# Shaping an antibody against cytochrome b-c1 complex subunit 6

The starting design is an antibody Fv that lies across the helices and a loop of its target, cytochrome b-c1 complex subunit 6 from asterids. Every structure and binding outcome here is computed, and none is measured.

Target sequence: MSDEEVVDPKETMEVSCKPKCVRQLKDYQACTRRIEGDESGSKHCTGQYFDYWQCIDKCVAPKLFEKLK

Starting design: VH: EVQLVESGGGLVKPGGSLKLSCAASGFTFSNFDMSWVRQTPEKRLELVAHINHDGSKKYYPDTVKGRFTISRDNAKNTLYLQMSSLKSEDTAMYYCTRDFNDNFALLYWGQGTTLTVSS VL: DIVMTQSHKFMSTSVGDRVSITCKASQDIGEFLAWYQQRPGQSPKLLIYSAYIRRTGVPDRFTGSGSGTDFTFTISSVQAEDLAVYYCQQHLVLPVTFGGGTKLEIK

Predicted complex (target, then binder):
Amino acid sequence: MSDEEVVDPKETMEVSCKPKCVRQLKDYQACTRRIEGDESGSKHCTGQYFDYWQCIDKCVAPKLFEKLK
Amino acid sequence: EVQLVESGGGLVKPGGSLKLSCAASGFTFSNFDMSWVRQTPEKRLELVAHINHDGSKKYYPDTVKGRFTISRDNAKNTLYLQMSSLKSEDTAMYYCTRDFNDNFALLYWGQGTTLTVSS
Amino acid sequence: DIVMTQSHKFMSTSVGDRVSITCKASQDIGEFLAWYQQRPGQSPKLLIYSAYIRRTGVPDRFTGSGSGTDFTFTISSVQAEDLAVYYCQQHLVLPVTFGGGTKLEIK
Repeated sequence: MSDEEVVDPKETMEVSCKPKCVRQLKDYQACTRRIEGDESGSKHCTGQYFDYWQCIDKCVAPKLFEKLK
Repeated sequence: EVQLVESGGGLVKPGGSLKLSCAASGFTFSNFDMSWVRQTPEKRLELVAHINHDGSKKYYPDTVKGRFTISRDNAKNTLYLQMSSLKSEDTAMYYCTRDFNDNFALLYWGQGTTLTVSS
Repeated sequence: DIVMTQSHKFMSTSVGDRVSITCKASQDIGEFLAWYQQRPGQSPKLLIYSAYIRRTGVPDRFTGSGSGTDFTFTISSVQAEDLAVYYCQQHLVLPVTFGGGTKLEIK
């Protein structure tokens, strides 16, 4: 379904939440820089990635719930 | 040193089939996701297929879904793209690519192999 | 799919100049943006990922900036070997999608 005519409110809320999650984003980015040269594939940034999106989702969830009640 | 070497490109008539291969070396192939990316004659780049490290998850854009199959043989360090029902718009340079773990940026690219689909 | 737009298909510059190439995403992609260089006859080469992180070995004259939907790639002092097409790519979600490319021409 196309959203061209309707602004997705979740996207708007995610934008407003990003300043609250800068530390988590920086931790993820530092991890990706560390593993760039890893040719074994044993190193991962999965935890930092989830921490970032968990931070965003925790900020977004109450805002989105208010709009849907 | 990481190397990705594509092969199997050629000239095919519309409706035909062709299988591409990508030989990988210099890294533990079975621990990385892989993708095929093509570059059209107009120089546009587009993802053609994505496969995770153990082959259990595959992704295809709608333009090729049902016609192309990505696969991998981790014992042979080889990535494959089986193409069928080929159309003239499939004419492109096909690149084998590898990303990072947990990041979809494409860190390594092969030299490419050319597919031409023409009557 | 997230549409990536590079509004300038061609840009002319001179050795030593500063040049900036722009890229716009059809929706917010955060900082999940990569830049590639493709020199004539070569495969694309990743230069920058996460909007601003230079790949190891990439010269300091290449920088990236931006967040959300508007991104900029800058060469602070163009060299002759920088003659190439430059592509942006979002790396937030599958399918990863690319801009149409900006060809940098050296006068």

Residues are numbered sequentially along each chain. The heavy chain's CDR-H1 and CDR-H3 meet the target loop from Asp38 to Cys45, where heavy Arg98 forms a salt bridge with target Glu39. The light chain covers the helical surface, including target Lys18, Tyr28, Gln29, Glu36 and Trp53. Each trial is compared with the current lead, the best design so far, which at first is this one.

## Trial 1

What happens with heavy Gly26 to Asn in CDR-H1 and light Phe32 to Thr in CDR-L1?

The variant scores far below the current lead. Gly26 only grazes target Glu39, while light Phe32 rests against target Tyr28. Threonine cannot supply that broad aromatic surface, and replacing glycine may strain the loop. No reliable pose emerges, so either change could be responsible.

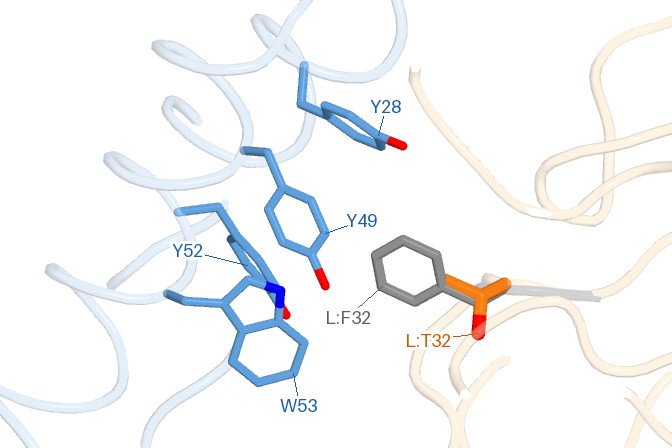
Light Phe32 to Thr is laid onto the earlier pose near target Tyr28, Tyr49, Tyr52 and Trp53, with the old side chain gray, the new one orange and the target blue. Dashes in these pictures mark polar contacts in a single prediction; the discussion ignores those that don't recur across predictions.

## Trial 2

How do heavy Phe32 to Tyr in CDR-H1 and light Thr56 to Asn in CDR-L2 fare?

Together they score far below the current lead. Heavy Phe32 lies against target Glu39, Ser40 and Gly41, and light Thr56 hydrogen-bonds to target Glu36 through both backbone and side chain. Tyrosine's hydroxyl may crowd the loop, or asparagine may misplace a bond, but the variant's position is too uncertain to tell.

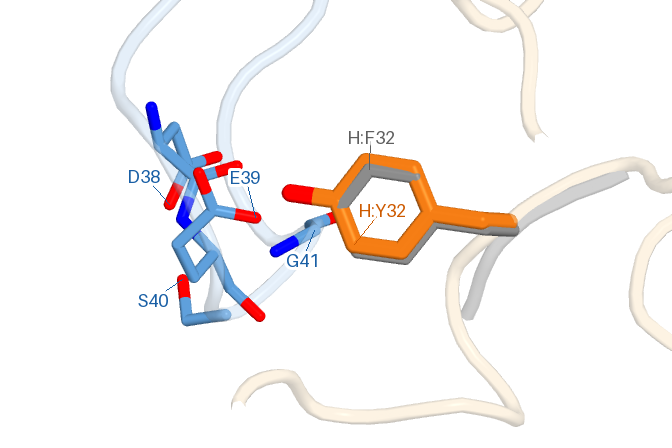
Heavy Phe32 to Tyr is laid onto the earlier pose beside target Glu39, Ser40 and Gly41.

## Trial 3

What if heavy Phe32 to Gln accompanies light Thr56 to Asn?

This also scores far below the current lead, with no dependable pose. Glutamine offers the target loop a flexible, polar side chain in place of a flat ring. However, Asn56 appears in both this trial and the previous one and could explain both results.

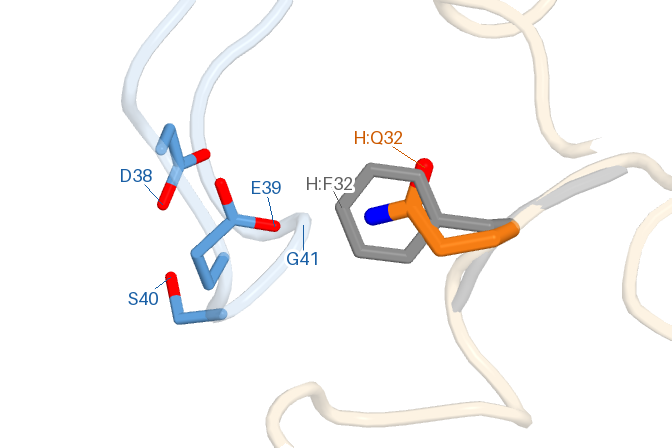
Heavy Phe32 to Gln is laid onto the earlier pose beside target Glu39, Ser40 and Gly41.

## Trial 4

Where do light Ser50 to Asn and light Tyr52 to Phe, both in CDR-L2, leave the design?

It scores below the current lead. Both original residues touch target Gln29, and light Tyr52 also hydrogen-bonds to it. Phenylalanine lacks the hydroxyl for such a bond, and asparagine needs more room than serine. Either may matter, though the model cannot place the variant with confidence.

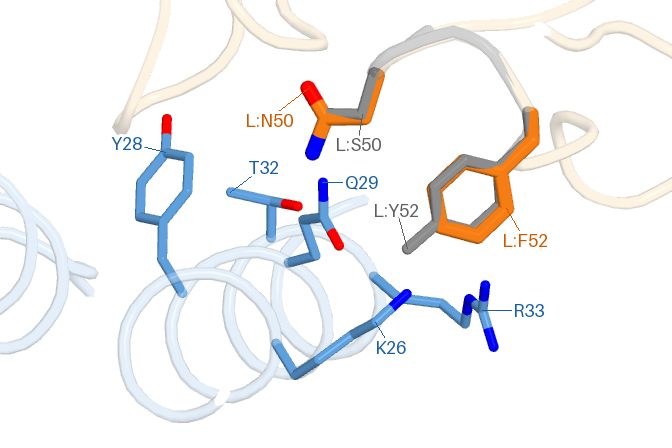
Light Tyr52 to Phe and Ser50 to Asn are laid onto the earlier pose around target Gln29 and Arg33.

## Trial 5

What comes of heavy Asn101 to Leu in CDR-H3 with light Thr56 to Ser?

The pair scores below the current lead, and its pose is uncertain. Asn101 hydrogen-bonds to the backbone of target Gly41 and Lys43 and leans on His44. Leucine's side chain cannot make those bonds, which is a plausible cause. Serine keeps a hydroxyl that could serve target Glu36, but its separate effect is unknown.

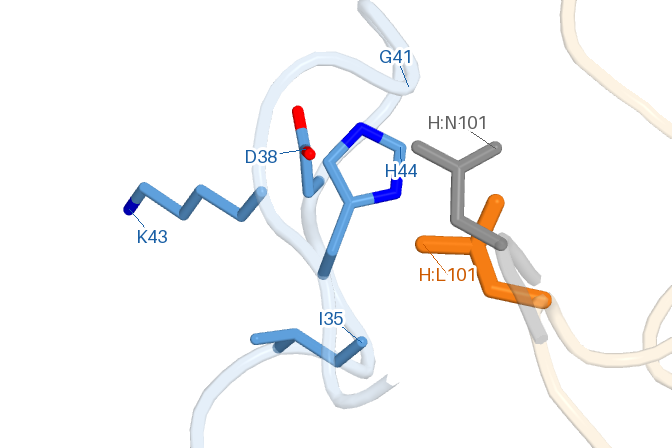
Heavy Asn101 to Leu is shown near target Gly41, Lys43 and His44.

## Trial 6

How does the design respond to heavy Lys57 to Ser in CDR-H2 and heavy Phe100 to Met in CDR-H3?

It scores above the current lead and replaces it. Position 57 has no steady target contact either way, and methionine packs against target Glu36 as phenylalanine does. Nearby, heavy Asn101 gains contact with target Ile35, while heavy Asp102 gives up target Thr46 and gains a hydrogen bond to His44. Flexible methionine may let CDR-H3 settle differently, but neither change is tested alone.

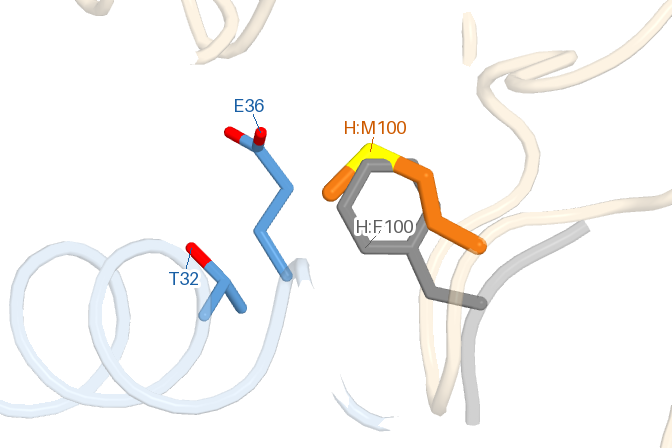
Heavy Phe100 to Met is shown beside target Thr32 and Glu36.

## Trial 7

What is the effect of heavy Asp102 to Ser in CDR-H3 with light Leu92 to Tyr in CDR-L3?

The result scores below the current lead. Ser102 keeps the backbone hydrogen bond to target Tyr28 and the packing against Cys45, and adds contact with Thr32. It loses aspartate's hydrogen bonds to target His44 and the Cys45 backbone. Tyr92 reaches target Trp53, whereas Leu92 has no steady contact in this lead. The contacts show a trade without identifying a cause.

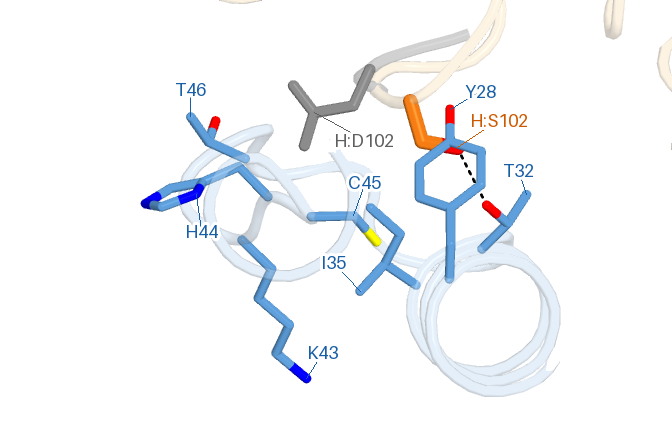
Heavy Asp102 to Ser is shown among target Tyr28, Thr32, His44 and Cys45.

## Trial 8

What follows from light Tyr49 to Lys in the framework and light Ser50 to Gln in CDR-L2?

Far below the current lead is where this pair scores, with no trustworthy pose. Light Tyr49 both packs against and hydrogen-bonds to target Glu36. Lysine offers a complementary charge but loses the ring, and glutamine may crowd target Gln29 where serine fits. Shape may matter more than charge here.

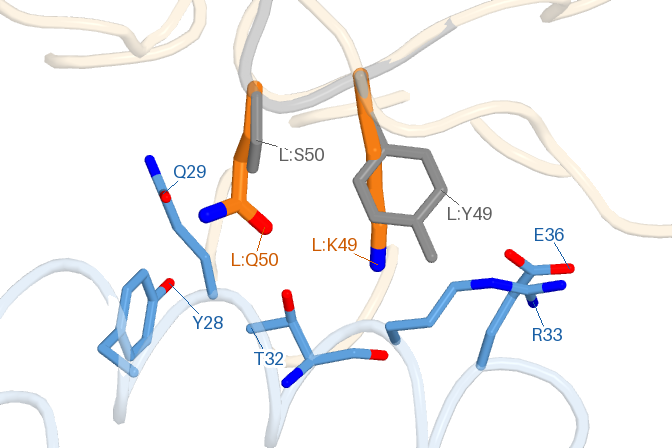
Light Tyr49 to Lys and Ser50 to Gln are laid onto the earlier pose near target Gln29 and Glu36.

## Trial 9

How does light Leu92 to Tyr do alongside heavy Phe104 to Leu in CDR-H3?

This combination scores above the current lead and is carried forward. Tyr92 packs against target Trp53 and now also hydrogen-bonds to Lys18, using both ring and hydroxyl where leucine has no steady contact. Light Phe32 gains contact with target Tyr52. Neither residue at heavy 104 steadily touches the target, though leucine could help indirectly, so the credit belongs to the pair.

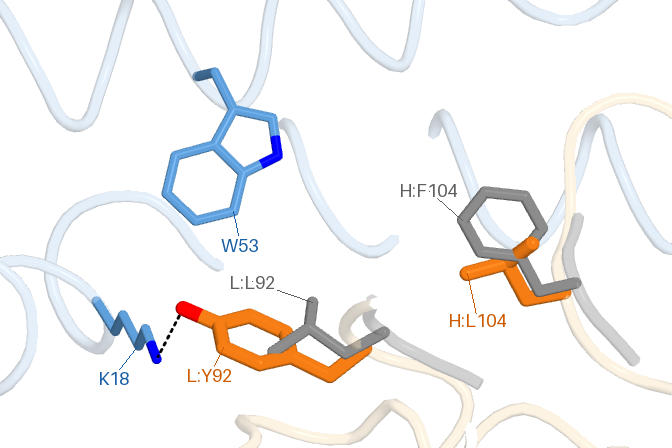
Light Leu92 to Tyr and heavy Phe104 to Leu are shown with target Lys18 and Trp53.

## Trial 10

What do heavy Phe27 to Ile in CDR-H1 and light Arg54 to Tyr in CDR-L2 bring?

They score far below the current lead. Phe27 presses against target Glu39, while Arg54 only brushes target Glu36. Branched isoleucine may reshape CDR-H1, and tyrosine removes a positive charge near an acidic patch. Without a credible pose, both explanations remain guesses.

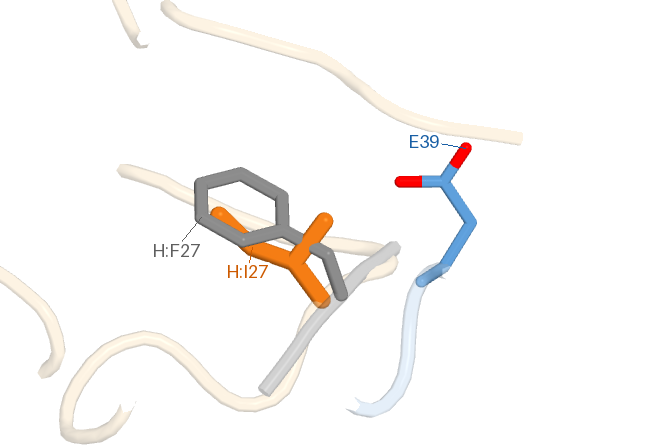
Heavy Phe27 to Ile is laid onto the earlier pose beside target Glu39.

## Trial 11

What happens when heavy Asp99 to Asn joins heavy Asp102 to Ser in CDR-H3?

The variant scores above the current lead and takes over. Position 99 makes no steady target contact before or after. Ser102 repeats the trade from trial 7, keeping target Tyr28 and Cys45, adding Thr32 and losing two hydrogen bonds, so its contacts do not explain the opposite result. Removing two negative charges may suit a site containing target Glu36, Asp38 and Glu39. The benefit could also depend on Asn99 or the earlier Leu104.

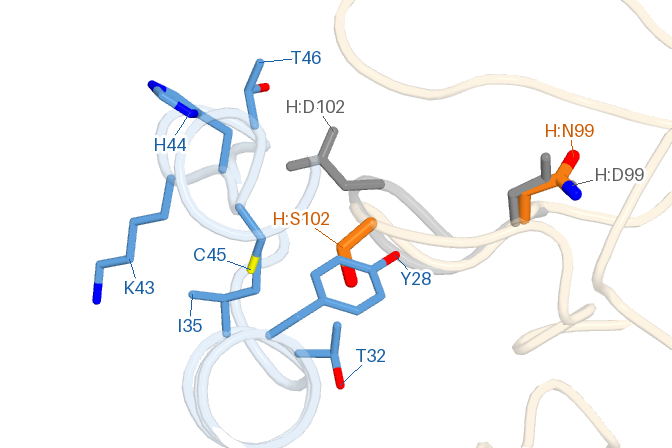
Heavy Asp102 to Ser and Asp99 to Asn are shown with target Tyr28, Thr32, His44 and Cys45.

## Trial 12

How do heavy Phe32 to Val and light Tyr49 to His compare?

The design scores far below the current lead and finds no convincing pose. Valine probably covers less of target Glu39, Ser40 and Gly41 than phenylalanine does. Histidine can hydrogen-bond but may fall short of target Glu36, which light Tyr49 reaches. Two aromatic contacts change at once, so their costs cannot be separated.

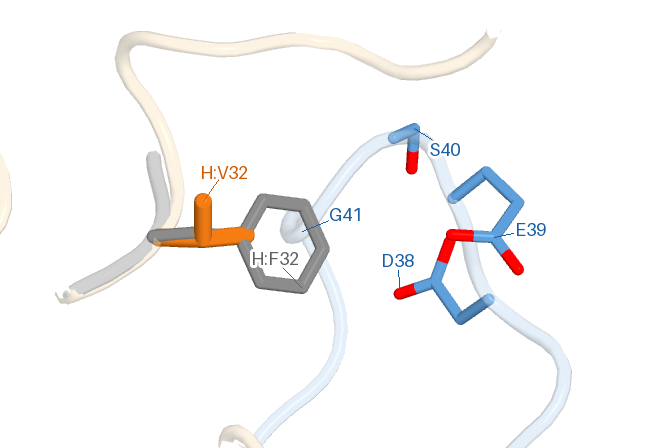
Heavy Phe32 to Val is laid onto the earlier pose beside target Glu39, Ser40 and Gly41.

## Trial 13

What results from heavy Asn103 to Ser in CDR-H3 and light Gly30 to Ala in CDR-L1?

Scoring above the current lead, this variant becomes the new one. Asn103 skims target Tyr28 and Thr32, and serine skims only Tyr28. Ala30 keeps glycine's faint contact with target Lys18 and adds another with Tyr52. Light Asp28 also gains a backbone hydrogen bond to target Lys18. Alanine may steady CDR-L1, although serine's share is unknown.

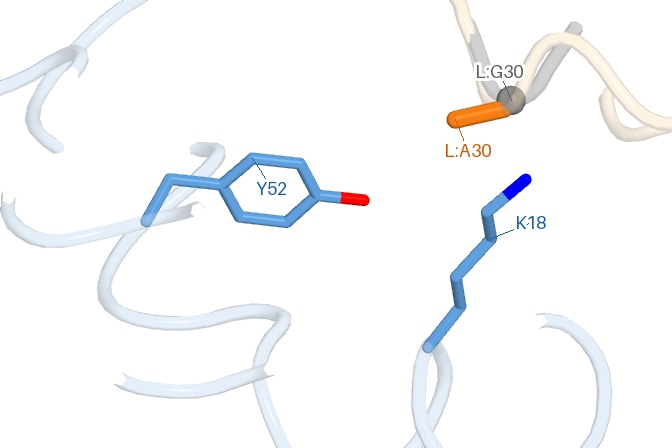
Light Gly30 to Ala is shown near target Lys18 and Tyr52.

## Trial 14

Where does the design land with heavy Ser103 to Ile and heavy Leu104 to Phe?

It scores below the current lead. Ile103 packs against target Thr32, replacing serine's faint touch on Tyr28, while position 104 still has no steady contact. Heavy Asn101 gains a hydrogen bond to the target Gly41 backbone. However, heavy Val2 and Tyr108 lose their packing against target Glu39, and heavy Thr28 loses its bond to the Ser40 backbone. The added bulk may shift the heavy chain on this loop.

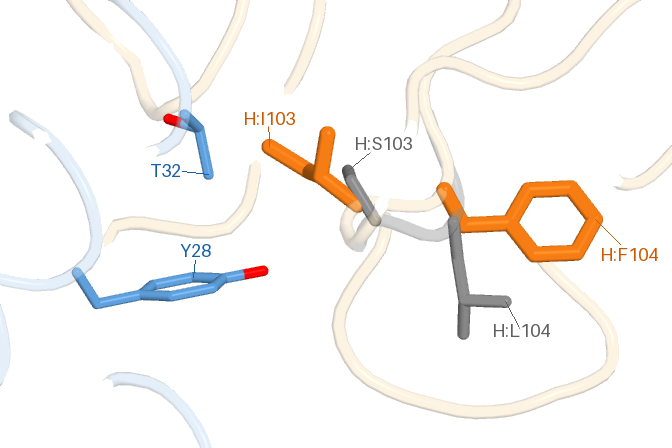
Heavy Ser103 to Ile and Leu104 to Phe are shown with target Tyr28 and Thr32.

## Trial 15

What do light Glu31 to Asp in CDR-L1 and light Tyr92 to Leu do?

The two score below the current lead, which stays. Asp31 retains the contact with target Leu25 and the hydrogen bond to Gln29 but loses glutamate's salt bridge to Lys26, probably because it is shorter. Leu92 still meets target Trp53 but cannot hydrogen-bond to Lys18. Each change thus loses a link to a target lysine, and either may contribute.

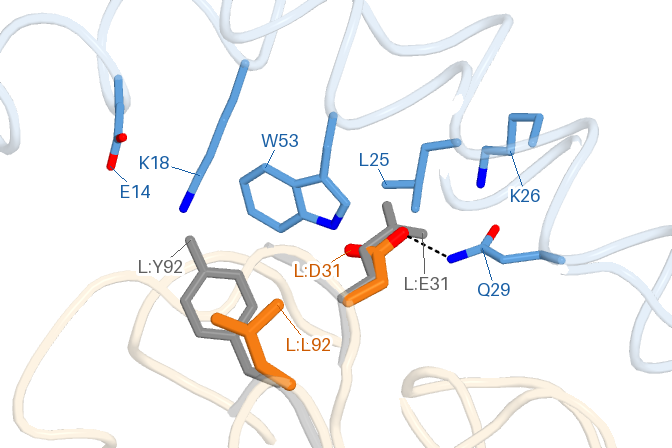
Light Glu31 to Asp and Tyr92 to Leu are shown near target Lys18, Lys26, Gln29 and Trp53.

## What this target wants

The best design comes from trial 13. It scores far above the start and has a confidently predicted interface. Its heavy chain carries Ser57, Asn99, Met100, Ser102, Ser103 and Leu104, and its light chain carries Ala30 and Tyr92.

Final design: VH: EVQLVESGGGLVKPGGSLKLSCAASGFTFSNFDMSWVRQTPEKRLELVAHINHDGSSKYYPDTVKGRFTISRDNAKNTLYLQMSSLKSEDTAMYYCTRNMNSSLALLYWGQGTTLTVSS VL: DIVMTQSHKFMSTSVGDRVSITCKASQDIAEFLAWYQQRPGQSPKLLIYSAYIRRTGVPDRFTGSGSGTDFTFTISSVQAEDLAVYYCQQHYVLPVTFGGGTKLEIK

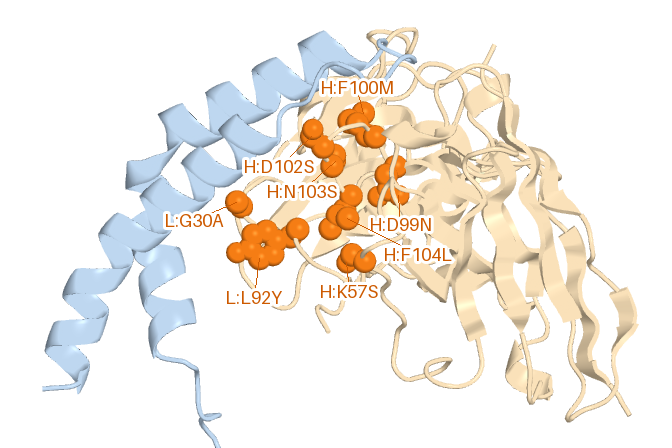
The final complex shows the target in pale blue, the binder in pale orange and the side chains that differ from the start as orange spheres.

Around target Glu39 to Gly41, the predictions favor phenylalanines at heavy 27 and 32, a positive Arg98, and hydrogen bonds from heavy Thr28, Asn31 and Tyr108. In CDR-H3 they favor polar Asn101 against the target loop's backbone, Ser102 in the company of Asn99 and Leu104, and a small residue at 103.

On the helices, they favor aromatic light Phe32 against target Tyr28 and its neighbors, compact light Ser50 beside target Gln29, and light Tyr49 and Thr56 bonding to target Glu36. The target's lysines suit side chains with the right charge or reach: light Asp28 and Tyr92 for Lys18, and light Glu31 for Lys26. Tyr92 also covers target Trp53.

The predictions argue against replacing the aromatics at heavy 27 and 32 or light 32 and 49, removing hydrogen-bonding groups at heavy 101 or light 52, and adding bulk at heavy 103 and 104. Because every trial pairs two changes, these preferences are firmer for combinations than for single residues.